Q: The target is a gamma carbonic anhydrase family protein: MVQSENIYKFHESIPKLGEDVFLAPGSKIIGDVFIGSNSSIWYNCVLRGDVNFIRVGSNTNIQDGTVVHVSSNGFSATGGGGAPTQIGDNVTIGHNATIHACTINNYSLIGMGAIVLDGAVINEMSFIAAGALVTPKTIVKEEELWAGNPAKYIRKINDKEKKLLLNTPQIYSNLRKQFLKK

The starting binder is an antibody Fv: VH: EVQLLESGGGLVQPGGSLRLSCAASGFTFGNYLMSWVRQAPGKGLEWVSSIILDDSLIYYADSVKGRFTISRDNSKNTLYLQMNSLRAEDTAVYYCARLPYVTLDDDDYEDVWGQGTTVTVSS VL: QAVLTQPASLSASPGASASLTCTLRSGINVGDDSIYWYQQKPGSPPQYLLRYQSDSEKQQGSGVPSRFSGSKDASANAGILLISGLQSEDEADYYCMISESRRGVFGGGTKLTVL

The two are predicted to dock like this:
């Protein structure tokens, strides 16, 4: 695994990784970024912590093509102050998502192609459907399913969805081990 | 078969600390949400705290936030409740419970409750 | 602001039926939550009776007689525990519970007296 081709310094900030983190080829991690142990960043993802910081917890999977960025004063989609991006433990972020200056809490799932914008808060065990647009400052409460453009509350997640949210981090944790060849 | 056994209750002065333990047997402890529920003398049931699978999902009732800490040791099949800054209103029987929630092992499972351990906070 | 509201007491005659209600506060839809019911006799821990989400998604506790059943009244935003053919041993405290964001939320309990 070639870690140096994935890691980029910005000013005095160098990304830091916990133990056994998998960075797939083509992923780019820039600047003030921390990624907790056993997390996986899949092919062609970009995590750019330049004008603010990015924090990613442990056992989190960020799937192919996802872009994670932050905002500073004057560049926020809300027209206000900047915000970092904070992603918790055991979070699943599907393919080609856009995660921008928001908070995503533990055991949540962000569907493929979803967009989560500045100041949004995705609380624990929440399910953002594929392709959903979560508008700025939107608060998604615990165990809620949100979908659509703009995303709206649909219902509480059901038992099958709960099992999916609880299981997927472990599935990806095991899969990354195969790619690490330890 | 499935059993939960609480221990660690006792008499303590206000402001004191106490640690409750709950030994679990008869099921795969690490795959289940575990909870503490208390009942003051002559009162109803009050949920205190829950921990799901690991330390990433822990919840407390507002009445105990900042004073109580729930934890689990899955290798020892044991649930803990560290109670600090105890108050008279914390006087209750404390139950260890496997309350309903989705598990990784089985579909629907039944609740399991221990026999309870008594905590008395009195000067 | 109580999340679940139960009447403090209810009386009924042997052989009759008792209908125990568990009303959810405004903002929580009874249709979205499984309602759990527990029986507690003096000096004992609570005992699981049953769970009701819908007629196709429900569970009777092990050893719980079929005369205990659950339902919902959507117009009242309430869960219902029906006990038919009341027996003297059914005299107990009854609690409802929901899992509100993985927080066990109990009602205040109903003391059922069988006279």
């Amino acid at each position: 695994m070639v870690q140096s081709e994935n890691i980029y310094k910005f000013h005095e900030s160098i990304p830091k990784l916990g133990e056994d983190v998998f960075l797939a080829p083509g992923s780019k991690i820039i600047g003030d970024v921390f990624i907790g142990s056993n997390s996986s960043i899949w092919y062609n993802c970009v995590l750019r912590g330049d004008v603010n910081f990015i924090r990613v917890g442990s056992n989190t999977n960020i799937q192919d093509g996802t872009v994670v960025h932050v905002s500073s004063n004057g560049f926020s989609a809300t027209g206000g102050g900047g915000a970092p991006t904070q992603i918790g433990d055991n979070v699943t972020i599907g393919h080609n998502a856009t995660i921008h200056a928001c908070t995503i809490n533990n055991y949540s799932l962000i569907g493929m192609g979803a967009i989560v914008l500045d100041g949004a808060v995705i609380n624990e065990m929440s399910f953002i459907a594929a392709g959903a647009l979560v508008t700025p400052k939107t608060i998604v409460k615990e165990e809620e399913l949100w979908a659509g453009n703009p995303a709206k509350y649909i219902r509480k997640i059901n038992d099958k969805e709960k099992k999916l949210l609880l299981n997927t981090p472990q599935i990806y944790s095991n899969l990354r081990k195969q790619f690490l060849k330890k | 078969e499935v059993q939960l056994l609480e221990s660690g209750g006792g008499l303590v002065q206000p402001g004191g600390s106490l640690r409750l333990s709950c030994a679990a047997s008869g099921f795969t402890f690490g795959n289940y949400l575990m909870s503490w529920v208390r009942q003051a003398p002559g009162k109803g049931l009050e949920w205190v705290s829950s921990i799901i699978l690991d330390d990433s999902l822990i919840y407390y009732a507002d009445s105990v936030k900042g004073r109580f800490t729930i934890s689990r040791d899955n290798s020892k099949n044991t649930l803990y409740l560290q109670m600090n800054s105890l108050r008279a209103e914390d006087t209750a029987v404390y139950y260890c419970a496997r309350l309903p929630y989705v598990t990784l092992d089985d579909d629907d499972y039944e609740d399991v409750w221990g026999q309870g351990t008594t905590v008395t906070v009195s000067s | 602001q109580a999340v679940l509201t139960q009447p403090a007491s209810l009386s009924a005659s042997p052989g009759a039926s008792a209908s125990l209600t568990c009303t959810l506060r405004s903002g929580i839809n009874v249709g979205d939550d499984s309602i759990y019911w527990y029986q507690q006799k003096p000096g004992s821990p609570p005992q699981y009776l049953l769970r009701y989400q819908s007629d196709s998604e429900k569970q009777q506790g092990s050893g719980v007689p079929s005369r205990f059943s659950g339902s919902k009244d959507a117009s009242a935003n309430a869960g219902i525990l029906l006990i038919s053919g009341l027996q003297s041993e059914d005299e107990a405290d009854y609690y409802c519970m929901i899992s509100e964001s993985r927080r066990g939320v109990f009602g205040g309990g109903t003391k059922l007296t069988v006279l």

Where do they meet?

A: The structures and outcomes here are all computed, not measured. H: and L: mark the binder's heavy and light chains, target residues have no prefix, and each chain is numbered sequentially.

CDR-H3 lies against a target helix bearing D159, K162, K163, L166 and N167. CDR-H2 reaches L166 and the loop residues Y107, E124 and M125. CDR-L3 meets the acidic pair E142 and E143, along with K156 on a strand.

Q: Take H:S56->A. This CDR-H2 serine hydrogen-bonds to N90, makes a backbone hydrogen bond with N106 and rests against Y107. Is the mutant predicted to bind more strongly or more weakly?

A: More weakly, so the start remains the working design. The mutant has no reliable pose. Alanine lacks a hydroxyl, so losing the N90 bond may be the cost in this setting.

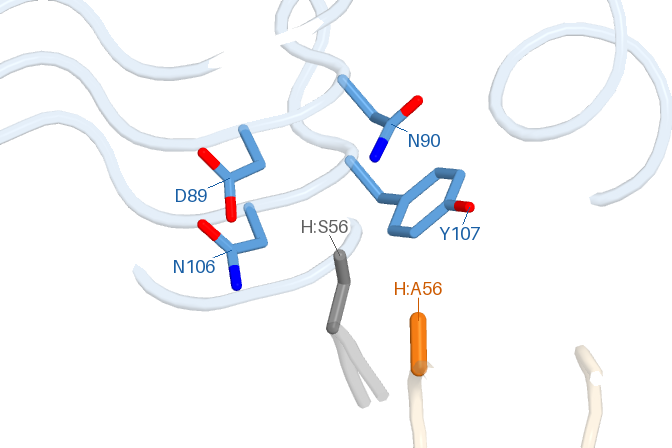
H:S56->A beside D89, N90, N106 and Y107, with the old side chain gray, the new one orange and target residues blue. In every panel, a dashed line is a polar contact in that particular model; some don't hold up in repeat predictions, and the text doesn't count them.

Q: H:L53->M replaces a CDR-H2 leucine that leans on L166. A predicted upgrade or downgrade?

A: Neither; a sideways move, and the leucine stays. Methionine also reaches L166, while M125 trades contact with H:L57 for contact with H:Y101. One hydrophobic side chain seems to serve as well as the other.

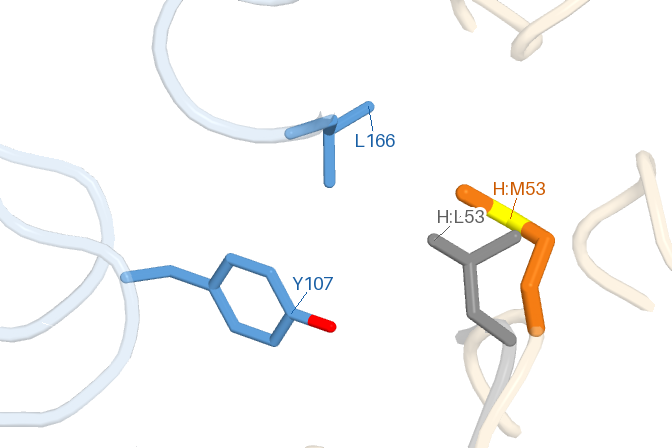
H:L53->M with Y107 and L166.

Q: Consider H:D54->W, L:D33->Y and L:R102->Y together. H:D54 hydrogen-bonds to Y107, and L:D33 in CDR-L1 has no stable contact. L:R102 in CDR-L3 lies against M125 and forms salt bridges with E142 and E143. Do these swaps strengthen or weaken binding?

A: They are predicted to weaken it greatly, and no dependable pose emerges. Taking a positive charge away from the acidic pair is a plausible cause, though the other new aromatics could contribute.

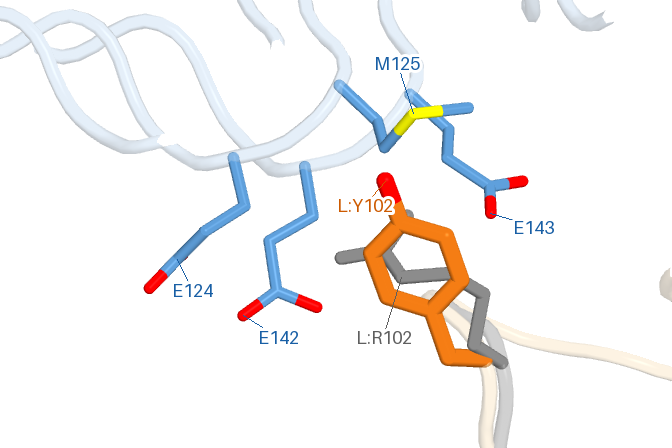
L:R102->Y, laid onto the earlier design's pose, with E124, M125, E142 and E143.

Q: H:L53->Q puts an amide where leucine meets L166. Is complex formation favoured or disfavoured?

A: Strongly disfavoured in the prediction, with the binder's placement uncertain. Since methionine is tolerated and similarly sized glutamine is not, the position probably needs a nonpolar side chain.

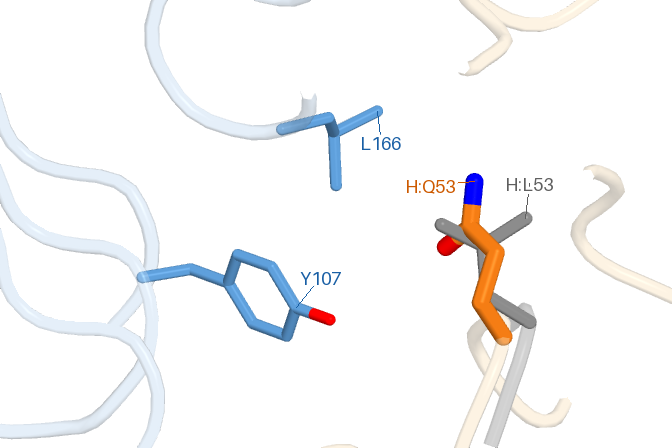
H:L53->Q with Y107 and L166.

Q: H:P100->Y changes a CDR-H3 proline with no lasting target contact. Verdict?

A: Beneficial, as modelled, and it enters the working design. The tyrosine only grazes D159, which explains little. Removing proline's backbone constraint may also help the loop settle.

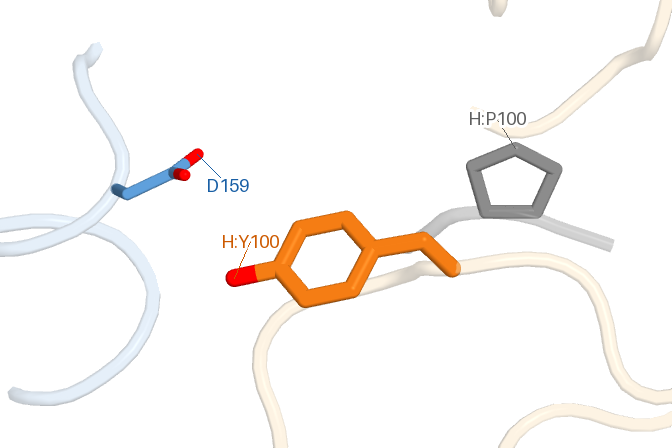
H:P100->Y with D159.

Q: What about H:Y101->Q with L:E57->H? The CDR-H3 tyrosine sits against M125 and K162 and hydrogen-bonds to E143, while the CDR-L2 glutamate lies near the similarly charged D159. Stronger or weaker than the working design?

A: Far weaker, by prediction, and without a trustworthy pose. Losing the ring that spans loops and helix probably outweighs any relief of charge repulsion, but the swaps are not separated.

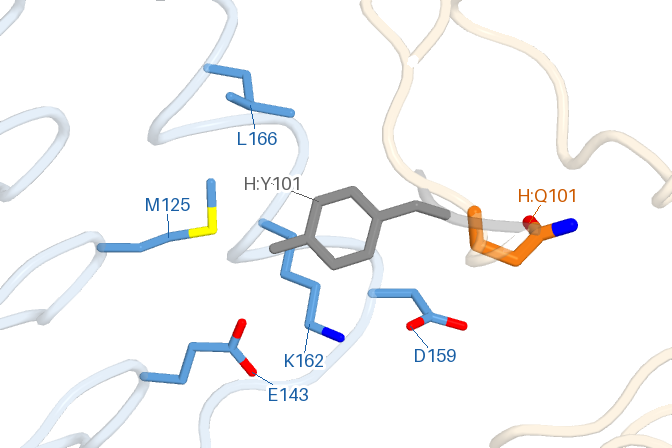
H:Y101->Q with M125, E143, D159, K162 and L166.

Q: Try H:S56->A on the current working design, where the serine makes only the backbone hydrogen bond with N106. Upgrade or downgrade?

A: A predicted upgrade, and it is kept. Alanine brushes Y107, and L:R102 gains a salt bridge with E124. With the N90 bond already absent, the hydroxyl may have become dispensable. The same swap can go either way depending on the surrounding sequence.

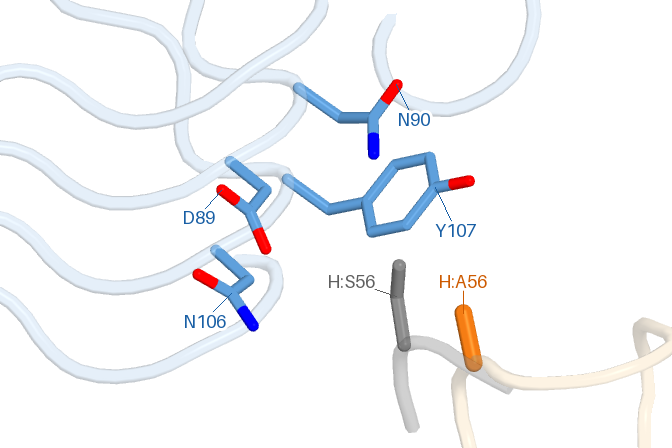
H:S56->A with D89, N90, N106 and Y107.

Q: H:A56->T comes with H:E110->D in CDR-H3 and L:V30->L in CDR-L1. Of the old residues, only the alanine meets the target, lightly at Y107. Does this strengthen or weaken binding?

A: It is predicted to weaken it. Threonine skims D89, N90, N106, Y107 and E124. Elsewhere, H:D106 gains a salt bridge with K163, and L:D32 loses contact with K156. A branched side chain may fit poorly at H:56, but any of the swaps could be responsible.

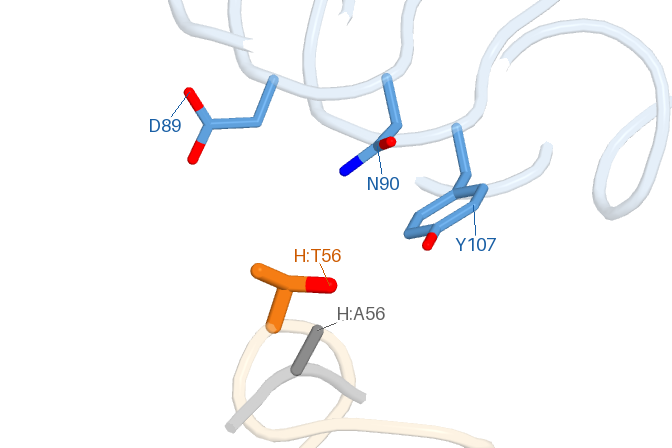
H:A56->T with D89, N90 and Y107.

Q: H:G30->S alters a CDR-H1 glycine with no regular target partner. Is complex formation favoured or disfavoured?

A: Heavily disfavoured in the calculation, which yields no convincing pose. Contacts do not explain this. Glycine may permit a backbone shape that serine resists.

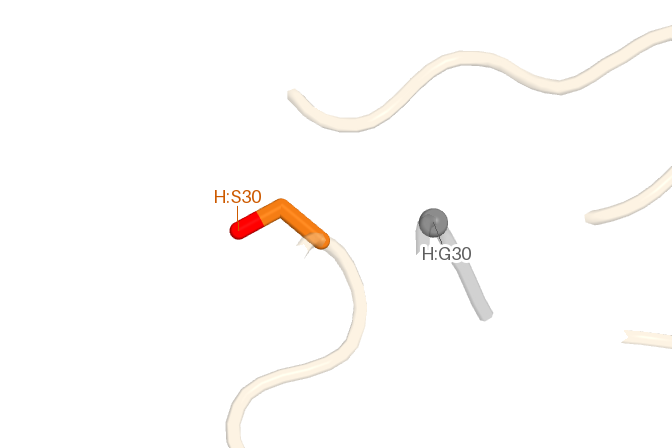
H:G30->S, with no target residue near enough to draw.

Q: Verdict on H:I52->L, L:D33->N and L:S99->W together? They sit in CDR-H2, CDR-L1 and CDR-L3, and none of the old residues consistently touches the target.

A: Predicted to be beneficial, and all three carry forward. H:L52 now nestles against L166, while the light-chain pair stays off the target. H:Y101 gains packing against E143 and a backbone hydrogen bond with K162, though L:E100 loses its salt bridge with K156. Leucine's shape may suit L166 better, but the credit cannot be divided.

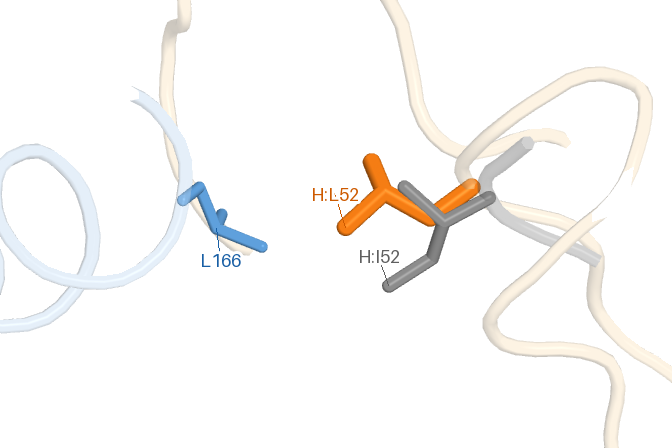
H:I52->L with L166.

Q: H:D107->G and H:Y109->N change CDR-H3 residues that also lack stable target contacts. A stronger or weaker binder?

A: Stronger, as computed, and both join the working design. Neither new residue engages the target, so the effect may be indirect, perhaps through loop flexibility or reduced negative charge.

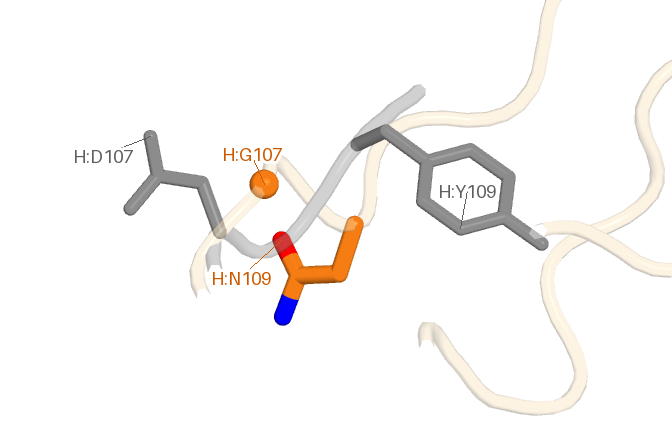
H:D107->G and H:Y109->N, with no target residue near enough to draw.

Q: Take H:L104->V and H:E110->M in CDR-H3, with L:G104->A in CDR-L3. Only the leucine has a target partner, L166. Upgrade or downgrade?

A: A large predicted downgrade, with no well-defined pose. Valine may be too short to cover L166, although the other swaps could disturb their loops.

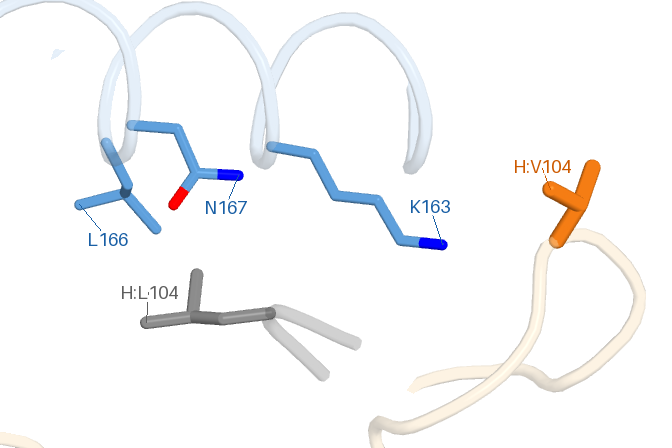
H:L104->V, laid onto the earlier design's pose, with K163, L166 and N167.

Q: L:S34->N in CDR-L1 and L:W99->F in CDR-L3 replace residues with no steady hold on the target. Do they strengthen or weaken binding?

A: Neither; predicted binding stays about the same, and the working design stands. The new residues find no target partner either. Phenylalanine may fill whatever role tryptophan has within the binder.

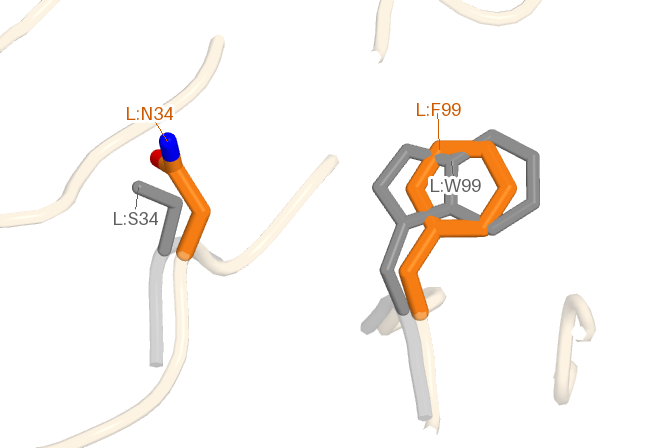
L:S34->N and L:W99->F, with no target residue near enough to draw.

Q: Consider L:D32->Y with L:R103->N. The CDR-L1 aspartate hydrogen-bonds to Y153 and touches K156, and the CDR-L3 arginine forms a salt bridge with E142. Is complex formation favoured or disfavoured?

A: Sharply disfavoured, as modelled. Tyrosine spreads over Y153, R155 and K156 without the hydrogen bond, and asparagine lets go of E142. H:V102 gains packing against L166 and L:R102 against E124, while H:L53 leaves Y107. The added packing apparently cannot replace well-matched polar partners, though neither swap is isolated.

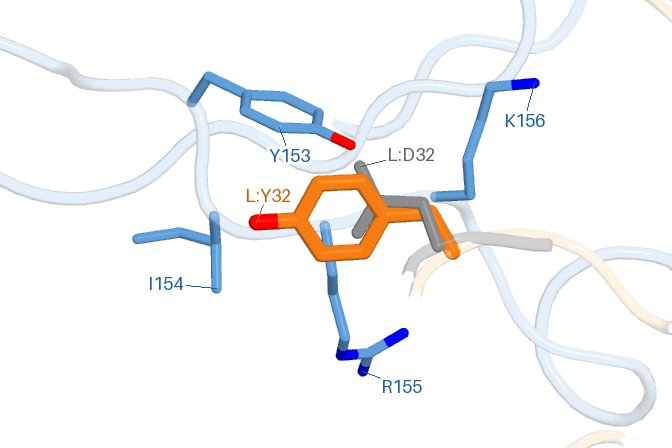
L:D32->Y with Y153, I154, R155 and K156.

Q: Verdict on H:L99->M and H:E110->D in CDR-H3, together with L:W99->S? None of these residues is in regular contact with the target.

A: Highly detrimental, by prediction. The replacements stay off the target too, yet the interface shifts. H:Y100 moves its hydrogen bond from D159 to K163, and H:G107 gains a backbone bond with K163. H:Y59 loses its bond to E124, and H:L53 leaves Y107.

An aromatic at L:99 may support the loops, which would fit the tolerance for phenylalanine. However, every mutant that alters H:E110 also fares worse, so the cause remains open.

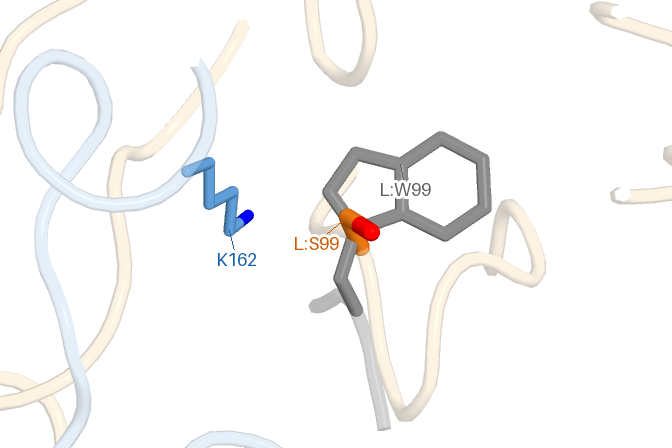
L:W99->S with K162.

Q: H:V102->Y and H:L104->Y put rings on CDR-H3, where valine lies against K162 and K163 and leucine against L166. Stronger or weaker?

A: Much weaker in the prediction. H:Y102 keeps the lysine contacts, reaches L166 and hydrogen-bonds to N167, while H:Y104 meets N167 instead of L166. H:D106 gains a salt bridge with K163, and L:R102 packs against E124. But the backbone bonds of H:Y101 with K162 and H:D105 with K163 vanish, as does the contact of H:L53 with Y107. The extra bulk may unseat the loop from the helix.

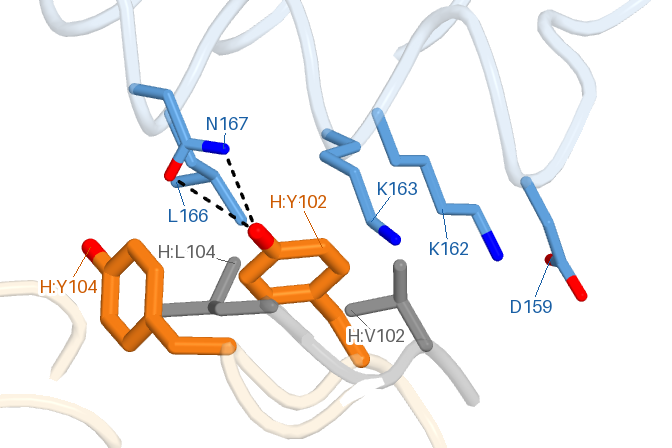
H:V102->Y and H:L104->Y with D159, K162, K163, L166 and N167.

Q: Which design comes out best overall?

A: The one carrying H:I52->L, H:S56->A, H:P100->Y, H:D107->G, H:Y109->N, L:D33->N and L:S99->W. It is predicted to bind far better than the start, with a confidently modelled interface.

Its sequence is: VH: EVQLLESGGGLVQPGGSLRLSCAASGFTFGNYLMSWVRQAPGKGLEWVSSILLDDALIYYADSVKGRFTISRDNSKNTLYLQMNSLRAEDTAVYYCARLYYVTLDDGDNEDVWGQGTTVTVSS VL: QAVLTQPASLSASPGASASLTCTLRSGINVGDNSIYWYQQKPGSPPQYLLRYQSDSEKQQGSGVPSRFSGSKDASANAGILLISGLQSEDEADYYCMIWESRRGVFGGGTKLTVL

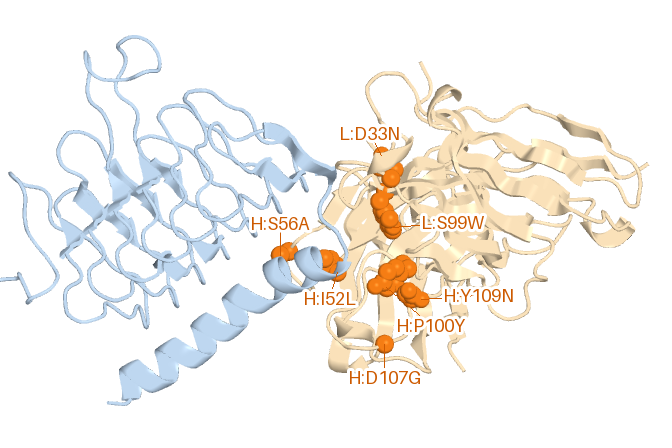
The whole final complex, with the target pale blue, the binder pale orange and side chains that differ from the start as orange spheres.

Q: What does this target want from a binder?

A: Along the helix, the predictions favour moderately sized aliphatic side chains: H:L52 and H:L104 against L166, and H:V102 against K162 and K163. They favour tyrosine at H:100, bonding to D159, and at H:101, linking M125, E143 and K162. Around Y107, the favoured design has hydrophobic H:L53 and H:L57, with H:Y59 bonding to E124. Alanine at H:56 helps only once H:Y100 is present.

On the light chain, they favour complementary charges: L:R102 facing E124, E142 and E143, L:R103 facing E142, and L:D32 beside Y153 and K156. Away from the interface, they support keeping H:G30 and, less certainly, H:G107, H:N109, H:E110 and an aromatic at L:99.

They argue against a polar residue at H:53 and against paired rings at H:102 and H:104. Combined swaps also caution against shortening H:L104 or giving up H:Y101 or the CDR-L3 arginines. Extra contacts that come at the expense of this arrangement tend to lower predicted binding.